Scientist: One glutamate stands out in the largely nonpolar patch where this nanobody sits on its target, a helix-hairpin-helix DNA-binding motif class 1 domain-containing protein.

The target is MARQELATLREQLLAVKGIGPETADSILLYALQKPVFVVDTYTKRILSRHGLIKAQADYTLLQGIFMHNLKKDVPLFKEYHALLVKLGKDFCRKQNPKCEICPLWSIKNV

The starting nanobody is QVQLQESGGGLVQAGGSLRLSCAASGSISYRYNIGWYRQAPGKQRELLASILLGFFKLYADSVKDRFTISRDNAKNTVYLQINSLKPEDTAVYYCNSHPFFSPGGRDSYWGQGTQVTVSS

Predicted starting complex, target first:
Amino acid sequence: MARQELATLREQLLAVKGIGPETADSILLYALQKPVFVVDTYTKRILSRHGLIKAQADYTLLQGIFMHNLKKDVPLFKEYHALLVKLGKDFCRKQNPKCEICPLWSIKNV
Amino acid sequence: QVQLQESGGGLVQAGGSLRLSCAASGSISYRYNIGWYRQAPGKQRELLASILLGFFKLYADSVKDRFTISRDNAKNTVYLQINSLKPEDTAVYYCNSHPFFSPGGRDSYWGQGTQVTVSS
């Protein structure tokens, strides 16, 4: 079944020196079209700053939150990941965050 | 785009409960943040609860013990359960949707509001 194939492929990718979970899941999602959610530093920063996760949450925990709450769908995971990357690049930046015009912050102040 | 209609308000005794509904005419997908607000006469509109990024829930400190936001995707409806109501909760209650990538709130959509009146 697709879940068993995915887990085997993921193990094989992680066995490659220099490939961590984020890179492995990026290959699975974007190159191999497998329904696995990719967590990156933008995602962690956004969620931490808004108090939606604890700062010590690890990759597997964060990935599980998304995969439990979203339909397991490759186009959805790609789009959702892209939205979080854009939010982190344009608004919730590491340096000089633009909180006043951030879509998540703007909801609070409407 | 999305049109919103609130319902479920009314007159209720202090200590009572209501469930407010926000029905959407279009998909309220993960691309929209959905919030419940209220405005009492002569006061600024305040955020009460929101569903962010499709499933994360955030509450204002003033209501976090009494109000619960929820969503039914099949019905395109967001709910606000408001418990242990006090006269201070008397206000018009609004729902709002705001897309992630419309900076400045240009594509923000508001409902018409539903009146909640809490008698002592």

What holds them together?

Colleague: All the structures and outcomes here are computed, and none is measured. Numbering runs sequentially along each chain, without an antibody scheme. Your glutamate is target E79, held by binder Y30 and R31 in CDR1. CDR2 lies against hydrophobic helix residues, while two CDR3 phenylalanines meet target L83.

Scientist: What happens in round 1, with F56->Y/F100->Y?

Colleague: Binder F56, in CDR2, nestles among target L47, L52, I65 and F66, and F100, in CDR3, touches target L83. The pair is predicted to be harmful, so the starting design remains the parent. No reliable pose emerges. Burying a hydroxyl may be costly, but neither mutation can be singled out.

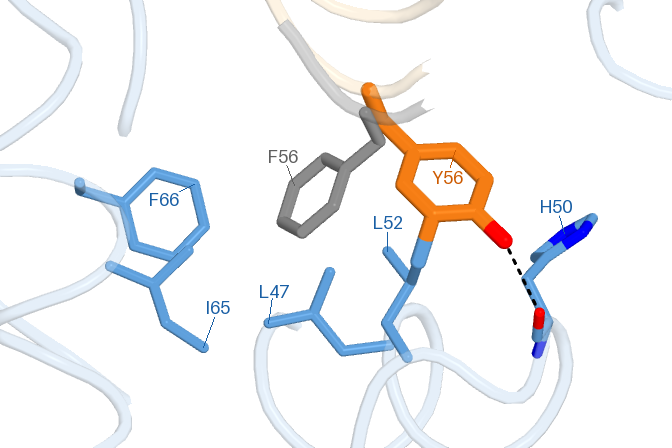
F56->Y beside target L47, L52, I65 and F66, with the old side chain gray, the new one orange and target residues blue. Each close-up shows one of several predicted models, with close polar atoms joined by dashes; the text goes by what most predictions agree on, which may be fewer bonds.

Scientist: And L52->H/L58->K, both in CDR2?

Colleague: Binder L52 rests on target L104 and I107, while L58 grazes target H50. Predicted affinity is about unchanged, and the parent stays. The histidine keeps only I107, and the lysine hydrogen-bonds to the H50 backbone, perhaps offsetting the lost packing.

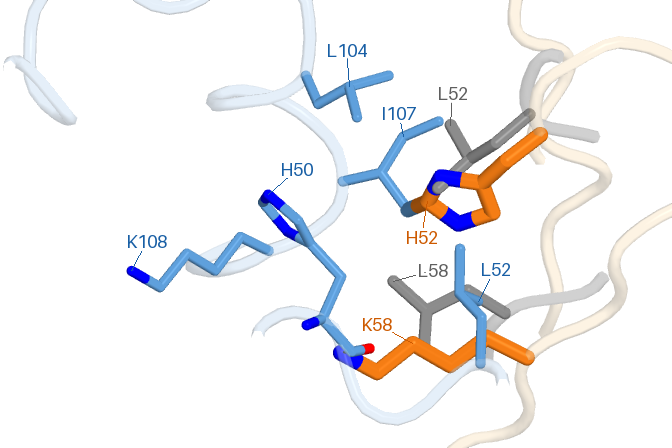
L52->H/L58->K near target H50, L104 and I107.

Scientist: What about F55->V/F56->R?

Colleague: Binder F55 contacts target F66, N69, L70 and Y80, next to F56 in its hydrophobic pocket. Predicted affinity is far lower. The complex cannot be placed with confidence, but removing two rings and bringing a charge to a greasy surface plausibly explains the loss.

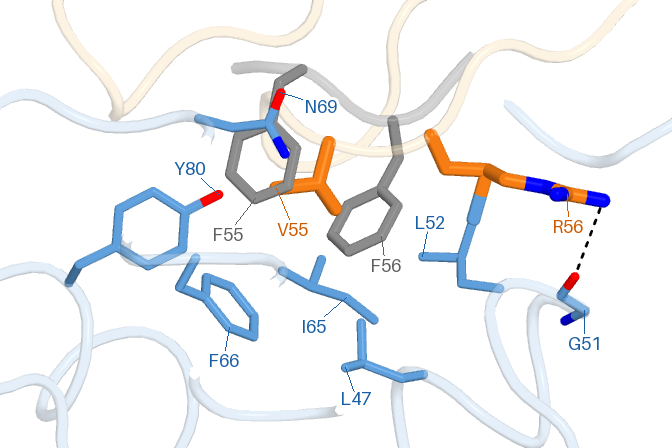
F55->V/F56->R among target L47, I65, F66, N69 and Y80.

Scientist: Round 4 is L52->Q/H98->R. How does it fare?

Colleague: Both old residues lean on target I107, with binder L52 also touching target L104, and H98, in CDR3, target P103. The pair is predicted to boost binding and becomes the parent. The pose shifts onto target W105. Q52 packs against it and L104 and hydrogen-bonds to the W105 backbone, while R98 lies against target P103 and W105. Binder N33 and Y37 give up packing on target I107 and V110 and engage W105 too, with N33 also bonding to the target P103 backbone. Surrounding the large indole probably helps, though the mutations share the credit.

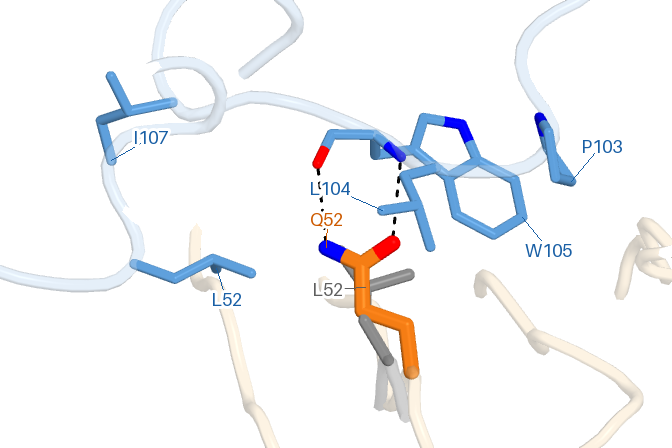
L52->Q with target P103, L104, W105 and I107.

Scientist: What does F55->V do alone?

Colleague: In this parent, the ring spans target I65, F66, N69, L70 and Y80. The mutation is predicted to be deleterious. Valine keeps every partner except Y80, suggesting that reach matters here as well as hydrophobicity.

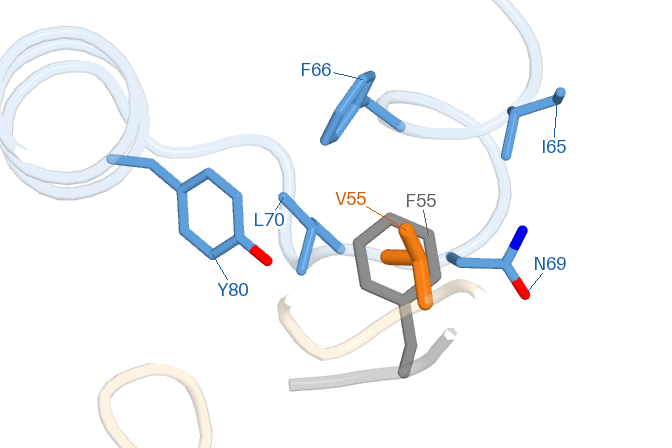
F55->V against target I65, F66, N69, L70 and Y80.

Scientist: How about G35->L/Y59->P?

Colleague: Binder G35, in CDR1, only brushes target W105, as Y59, in CDR2, does target V110. Together the mutations are predicted to diminish binding. Leucine reaches W105, but binder N33, Y37 and S50 lose contacts with it. The added bulk may displace them, and proline may distort its strand.

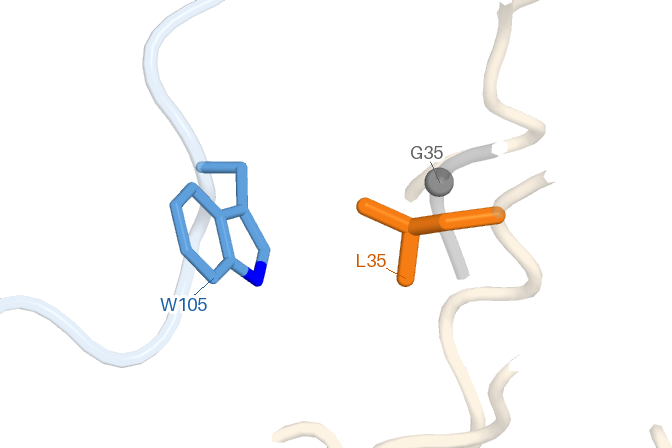
G35->L next to target W105.

Scientist: Round 7 brings R31->K. What follows?

Colleague: Binder R31 forms a salt bridge with target E79. The swap is predicted to be neutral, and the parent keeps arginine. Lysine makes the same bridge, so a positive charge on a long side chain seems sufficient.

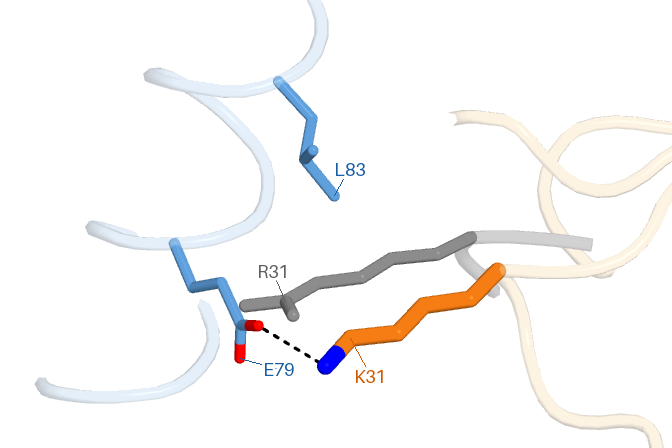
R31->K near target E79 and L83.

Scientist: And R31->N/F55->H?

Colleague: These replace that bridging arginine and the ring stretching from target I65 to Y80. Predicted affinity is lower. N31 has no lasting contact, H55 retains only target I65 and N69, and binder Y30 loses its bond to target E79 and its packing on L83. Lost charge pairing and reduced nonpolar contact could both contribute.

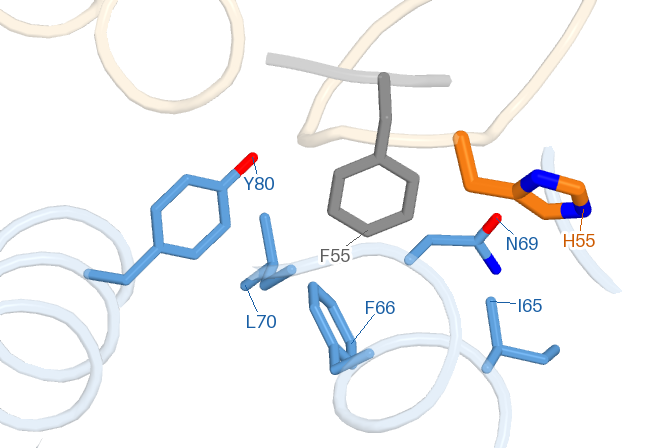
F55->H with target I65, F66, N69, L70 and Y80.

Scientist: What comes of S50->E/R98->Y?

Colleague: Binder S50, in CDR2, and R98 both flank target W105, and R98 also meets target P103. This pair is predicted to be damaging. The pose moves, leaving E50 skimming target I107 and Y98 without a steady partner. Binder N33 and Y37 lose contacts with W105. Binder L53 and F101 gain packing, apparently too little to replace the network around the tryptophan.

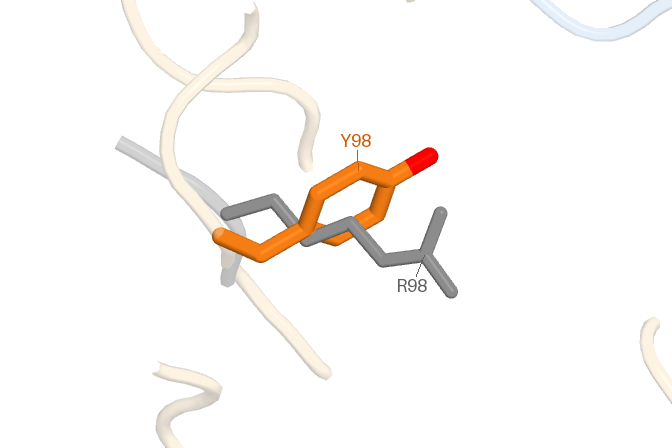
R98->Y, with the old binder laid onto the new pose and no target residue near enough to draw.

Scientist: Round 10 combines Q52->H/F55->V. What is the result?

Colleague: Binder Q52 holds target L104 and W105, and F55 covers the patch around target F66. The combination is predicted to be harmful. In a shifted pose, H52 touches target I107 instead, V55 keeps just target F66 and L70, and binder N33, Y37 and L47 lose contacts with W105. Valine is already unfavorable alone, so histidine's share is uncertain.

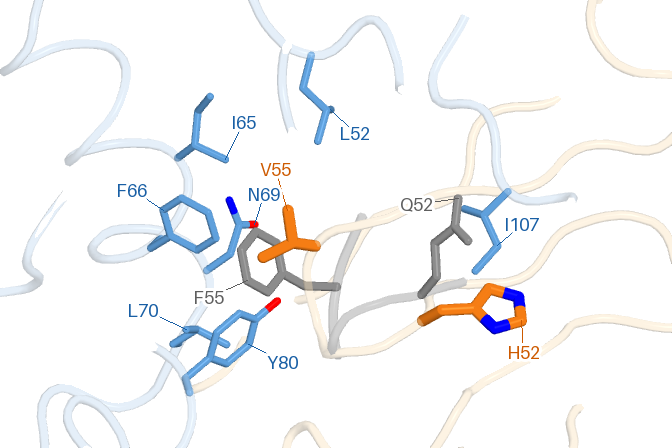
Q52->H/F55->V near target F66, L70, Y80 and I107.

Scientist: What about Y30->H/P99->R?

Colleague: Binder Y30 lies against target L76, E79, Y80 and L83 and hydrogen-bonds to E79. P99, in CDR3, hardly reaches target P103. Predicted affinity is higher, making this the new parent. H30 preserves the bond but packs only against E79 and Y80, while R99 stays at the margin. The contacts don't explain the gain.

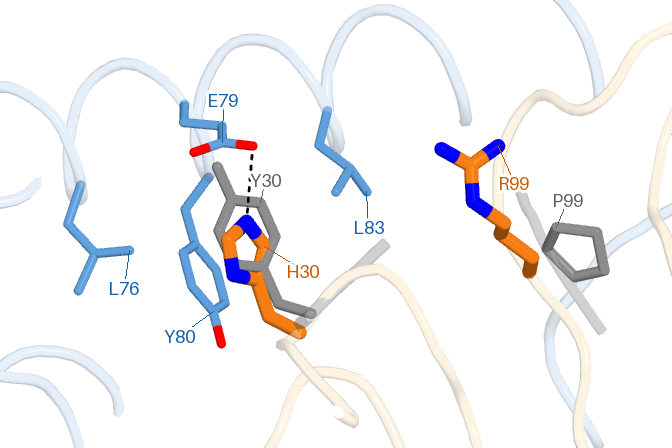
Y30->H/P99->R with target L76, E79, Y80 and L83.

Scientist: How does G35->R/F56->D turn out?

Colleague: Binder G35 sits at the edge of target W105, and F56 fills the pocket of target L47, L52, I65 and F66. The pair is predicted to be severely deleterious, and it yields no trustworthy pose. Aspartate is probably costly to bury there, and arginine may crowd the tryptophan.

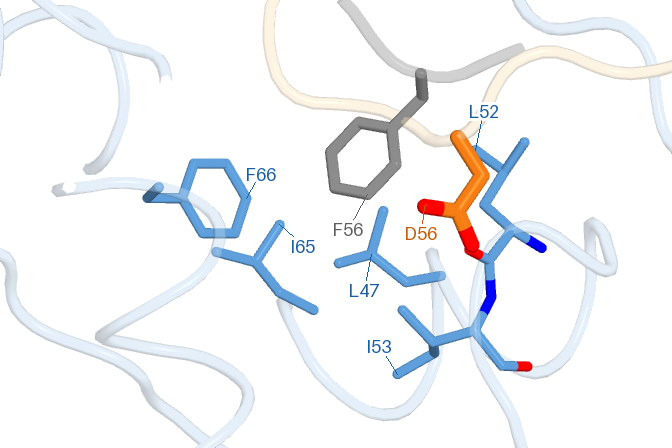
F56->D, laid onto the earlier design's pose, among target L47, L52, I53, I65 and F66.

Scientist: And round 13, N33->A/F100->Y?

Colleague: Binder N33, in CDR1, bonds to the target P103 backbone and touches W105. F100 now contacts target L83, L87, P103 and L104. These mutations are predicted to diminish binding greatly. Alanine holds nothing steadily, tyrosine loses L87, and binder framework residues Y37 and L47 let go of W105. The asparagine may help organize that region.

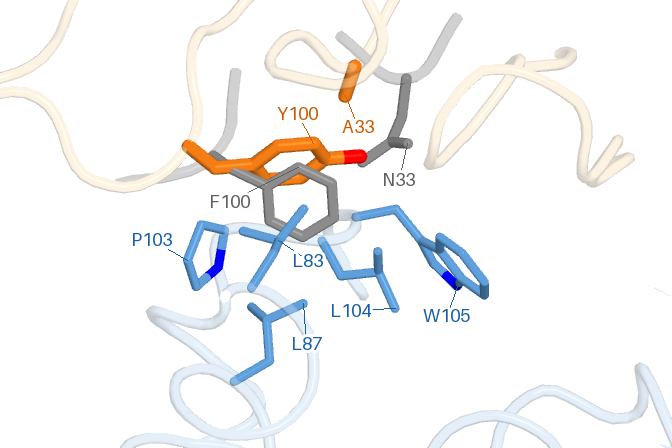
N33->A/F100->Y beside target L83, L87, P103, L104 and W105.

Scientist: What of F100->Y by itself?

Colleague: The phenylalanine starts with those same four partners, and the mutation is predicted to be damaging. Tyrosine keeps only target L83, and binder F101 loses target F91, so the hydroxyl seems to fit this nonpolar niche poorly. The drop is smaller than in round 13, implying that N33->A adds its own cost there.

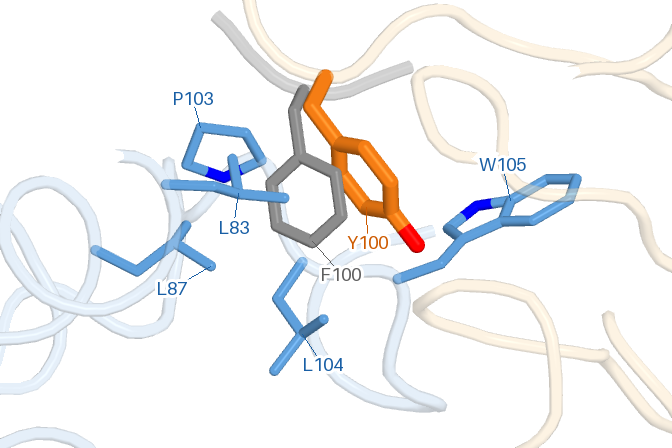
F100->Y among target L83, L87, P103 and L104.

Scientist: What does P103->G do in the binder's CDR3?

Colleague: That proline has no persistent target contact in the parent. Replacing it is predicted to be beneficial, and the mutation is carried forward. Glycine has no steady partner either, and binder A60 loses target V110. The loop may settle more easily without proline's constraint, but the contacts offer no explanation.

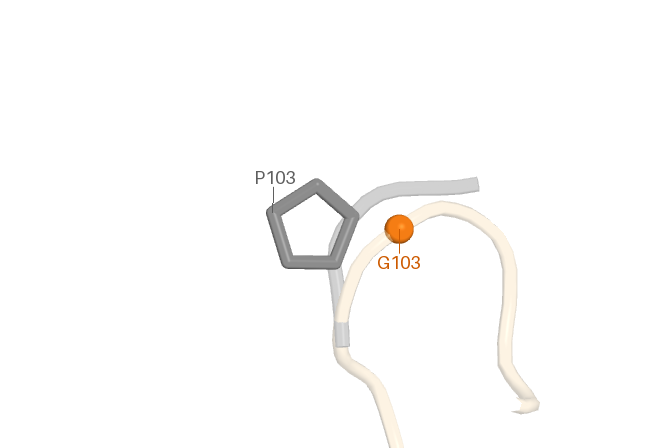
Binder P103->G, with no target residue close enough to show.

Scientist: Round 16 is F100->Y/G105->Y. How does that compare?

Colleague: Binder F100 still occupies its niche of target L83, L87, P103 and L104, while G105, also in CDR3, skims target F91, I101 and P103. The pair is predicted to be tolerated, without a gain, so the parent stays. Y100 now lies along target L83, K86, L87, D90 and F91, hydrogen-bonding to D90. Y105 just brushes F91, and binder R106 loses its bond to the target E100 backbone. Finding a partner for the hydroxyl may offset tyrosine's cost, enabled perhaps by binder Y105 or the inherited G103.

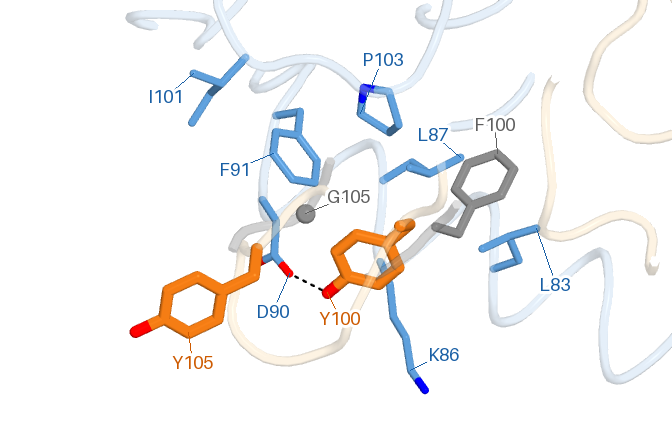
F100->Y/G105->Y near target L83, K86, L87, D90 and F91.

Scientist: What happens with H30->G/Y32->A in CDR1?

Colleague: Binder H30 engages target E79 and Y80, whereas Y32 has no stable target contact. Predicted affinity is much lower. Neither new residue holds the target, binder F100 loses target L104, and binder R106 loses its bond to target E100. Besides removing the bond to E79, the pair may loosen the loop.

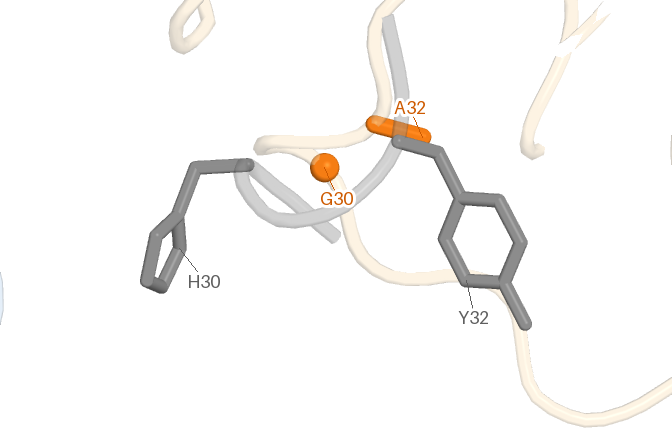
H30->G/Y32->A, with the old binder laid onto the new pose and no target residue within drawing range.

Scientist: And R31->I/Y32->A?

Colleague: Binder R31 supplies the bridge to target E79, and Y32 again lacks a steady partner. This is predicted to be very harmful. The bridge disappears and binder H30 loses its packing, while binder A32 and I28 settle against target Y80, suggesting a rearranged CDR1. Both rounds containing Y32->A fare badly, so the tyrosine may support the loop, but each also removes a partner of E79.

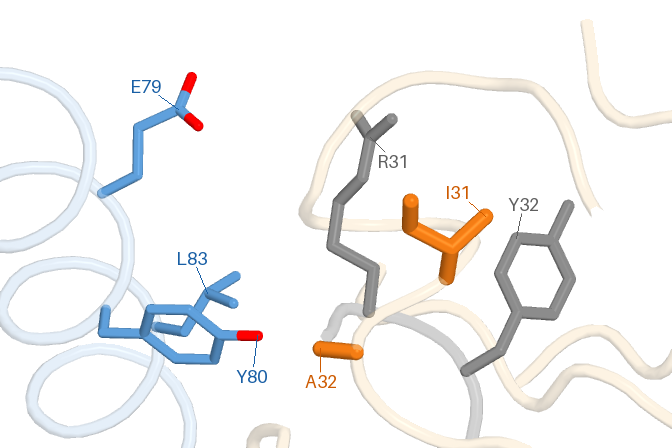
R31->I/Y32->A with target E79, Y80 and L83.

Scientist: Which design is best overall?

Colleague: The one from round 15, carrying Y30->H/L52->Q/H98->R/P99->R/P103->G. Its predicted affinity is far higher than the starting design's, and its interface is modelled with moderate confidence.

Its sequence is QVQLQESGGGLVQAGGSLRLSCAASGSISHRYNIGWYRQAPGKQRELLASIQLGFFKLYADSVKDRFTISRDNAKNTVYLQINSLKPEDTAVYYCNSRRFFSGGGRDSYWGQGTQVTVSS

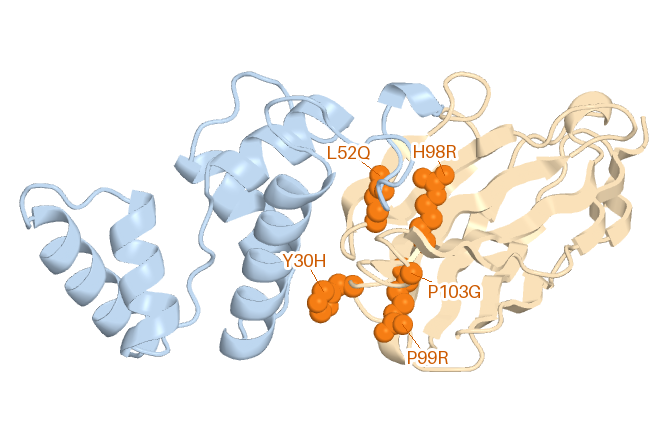
The whole final complex, with the target pale blue, the binder pale orange and side chains that differ from the start as orange spheres.

Scientist: So what does this target want from a binder?

Colleague: The predictions favor surrounding target W105 with binder N33, Y37, L47, S50, Q52 and R98, with the amides at 33 and 52 bonding to the target backbone. They favor phenylalanines at binder 55, 56 and 100 for the hydrophobic patches, although 56 is never changed alone. For target E79, they favor a hydrogen-bonding ring at binder 30 and arginine or lysine at 31. Glycine is preferred to proline at binder 103.

They disfavor shrinking binder 55, and tyrosine at 100 unless its hydroxyl finds a partner. On the weaker evidence of paired mutations, they also argue against polar or charged groups at binder 56, bulk at 35, alanine at 32 or 33, and losing the positive charge at 31.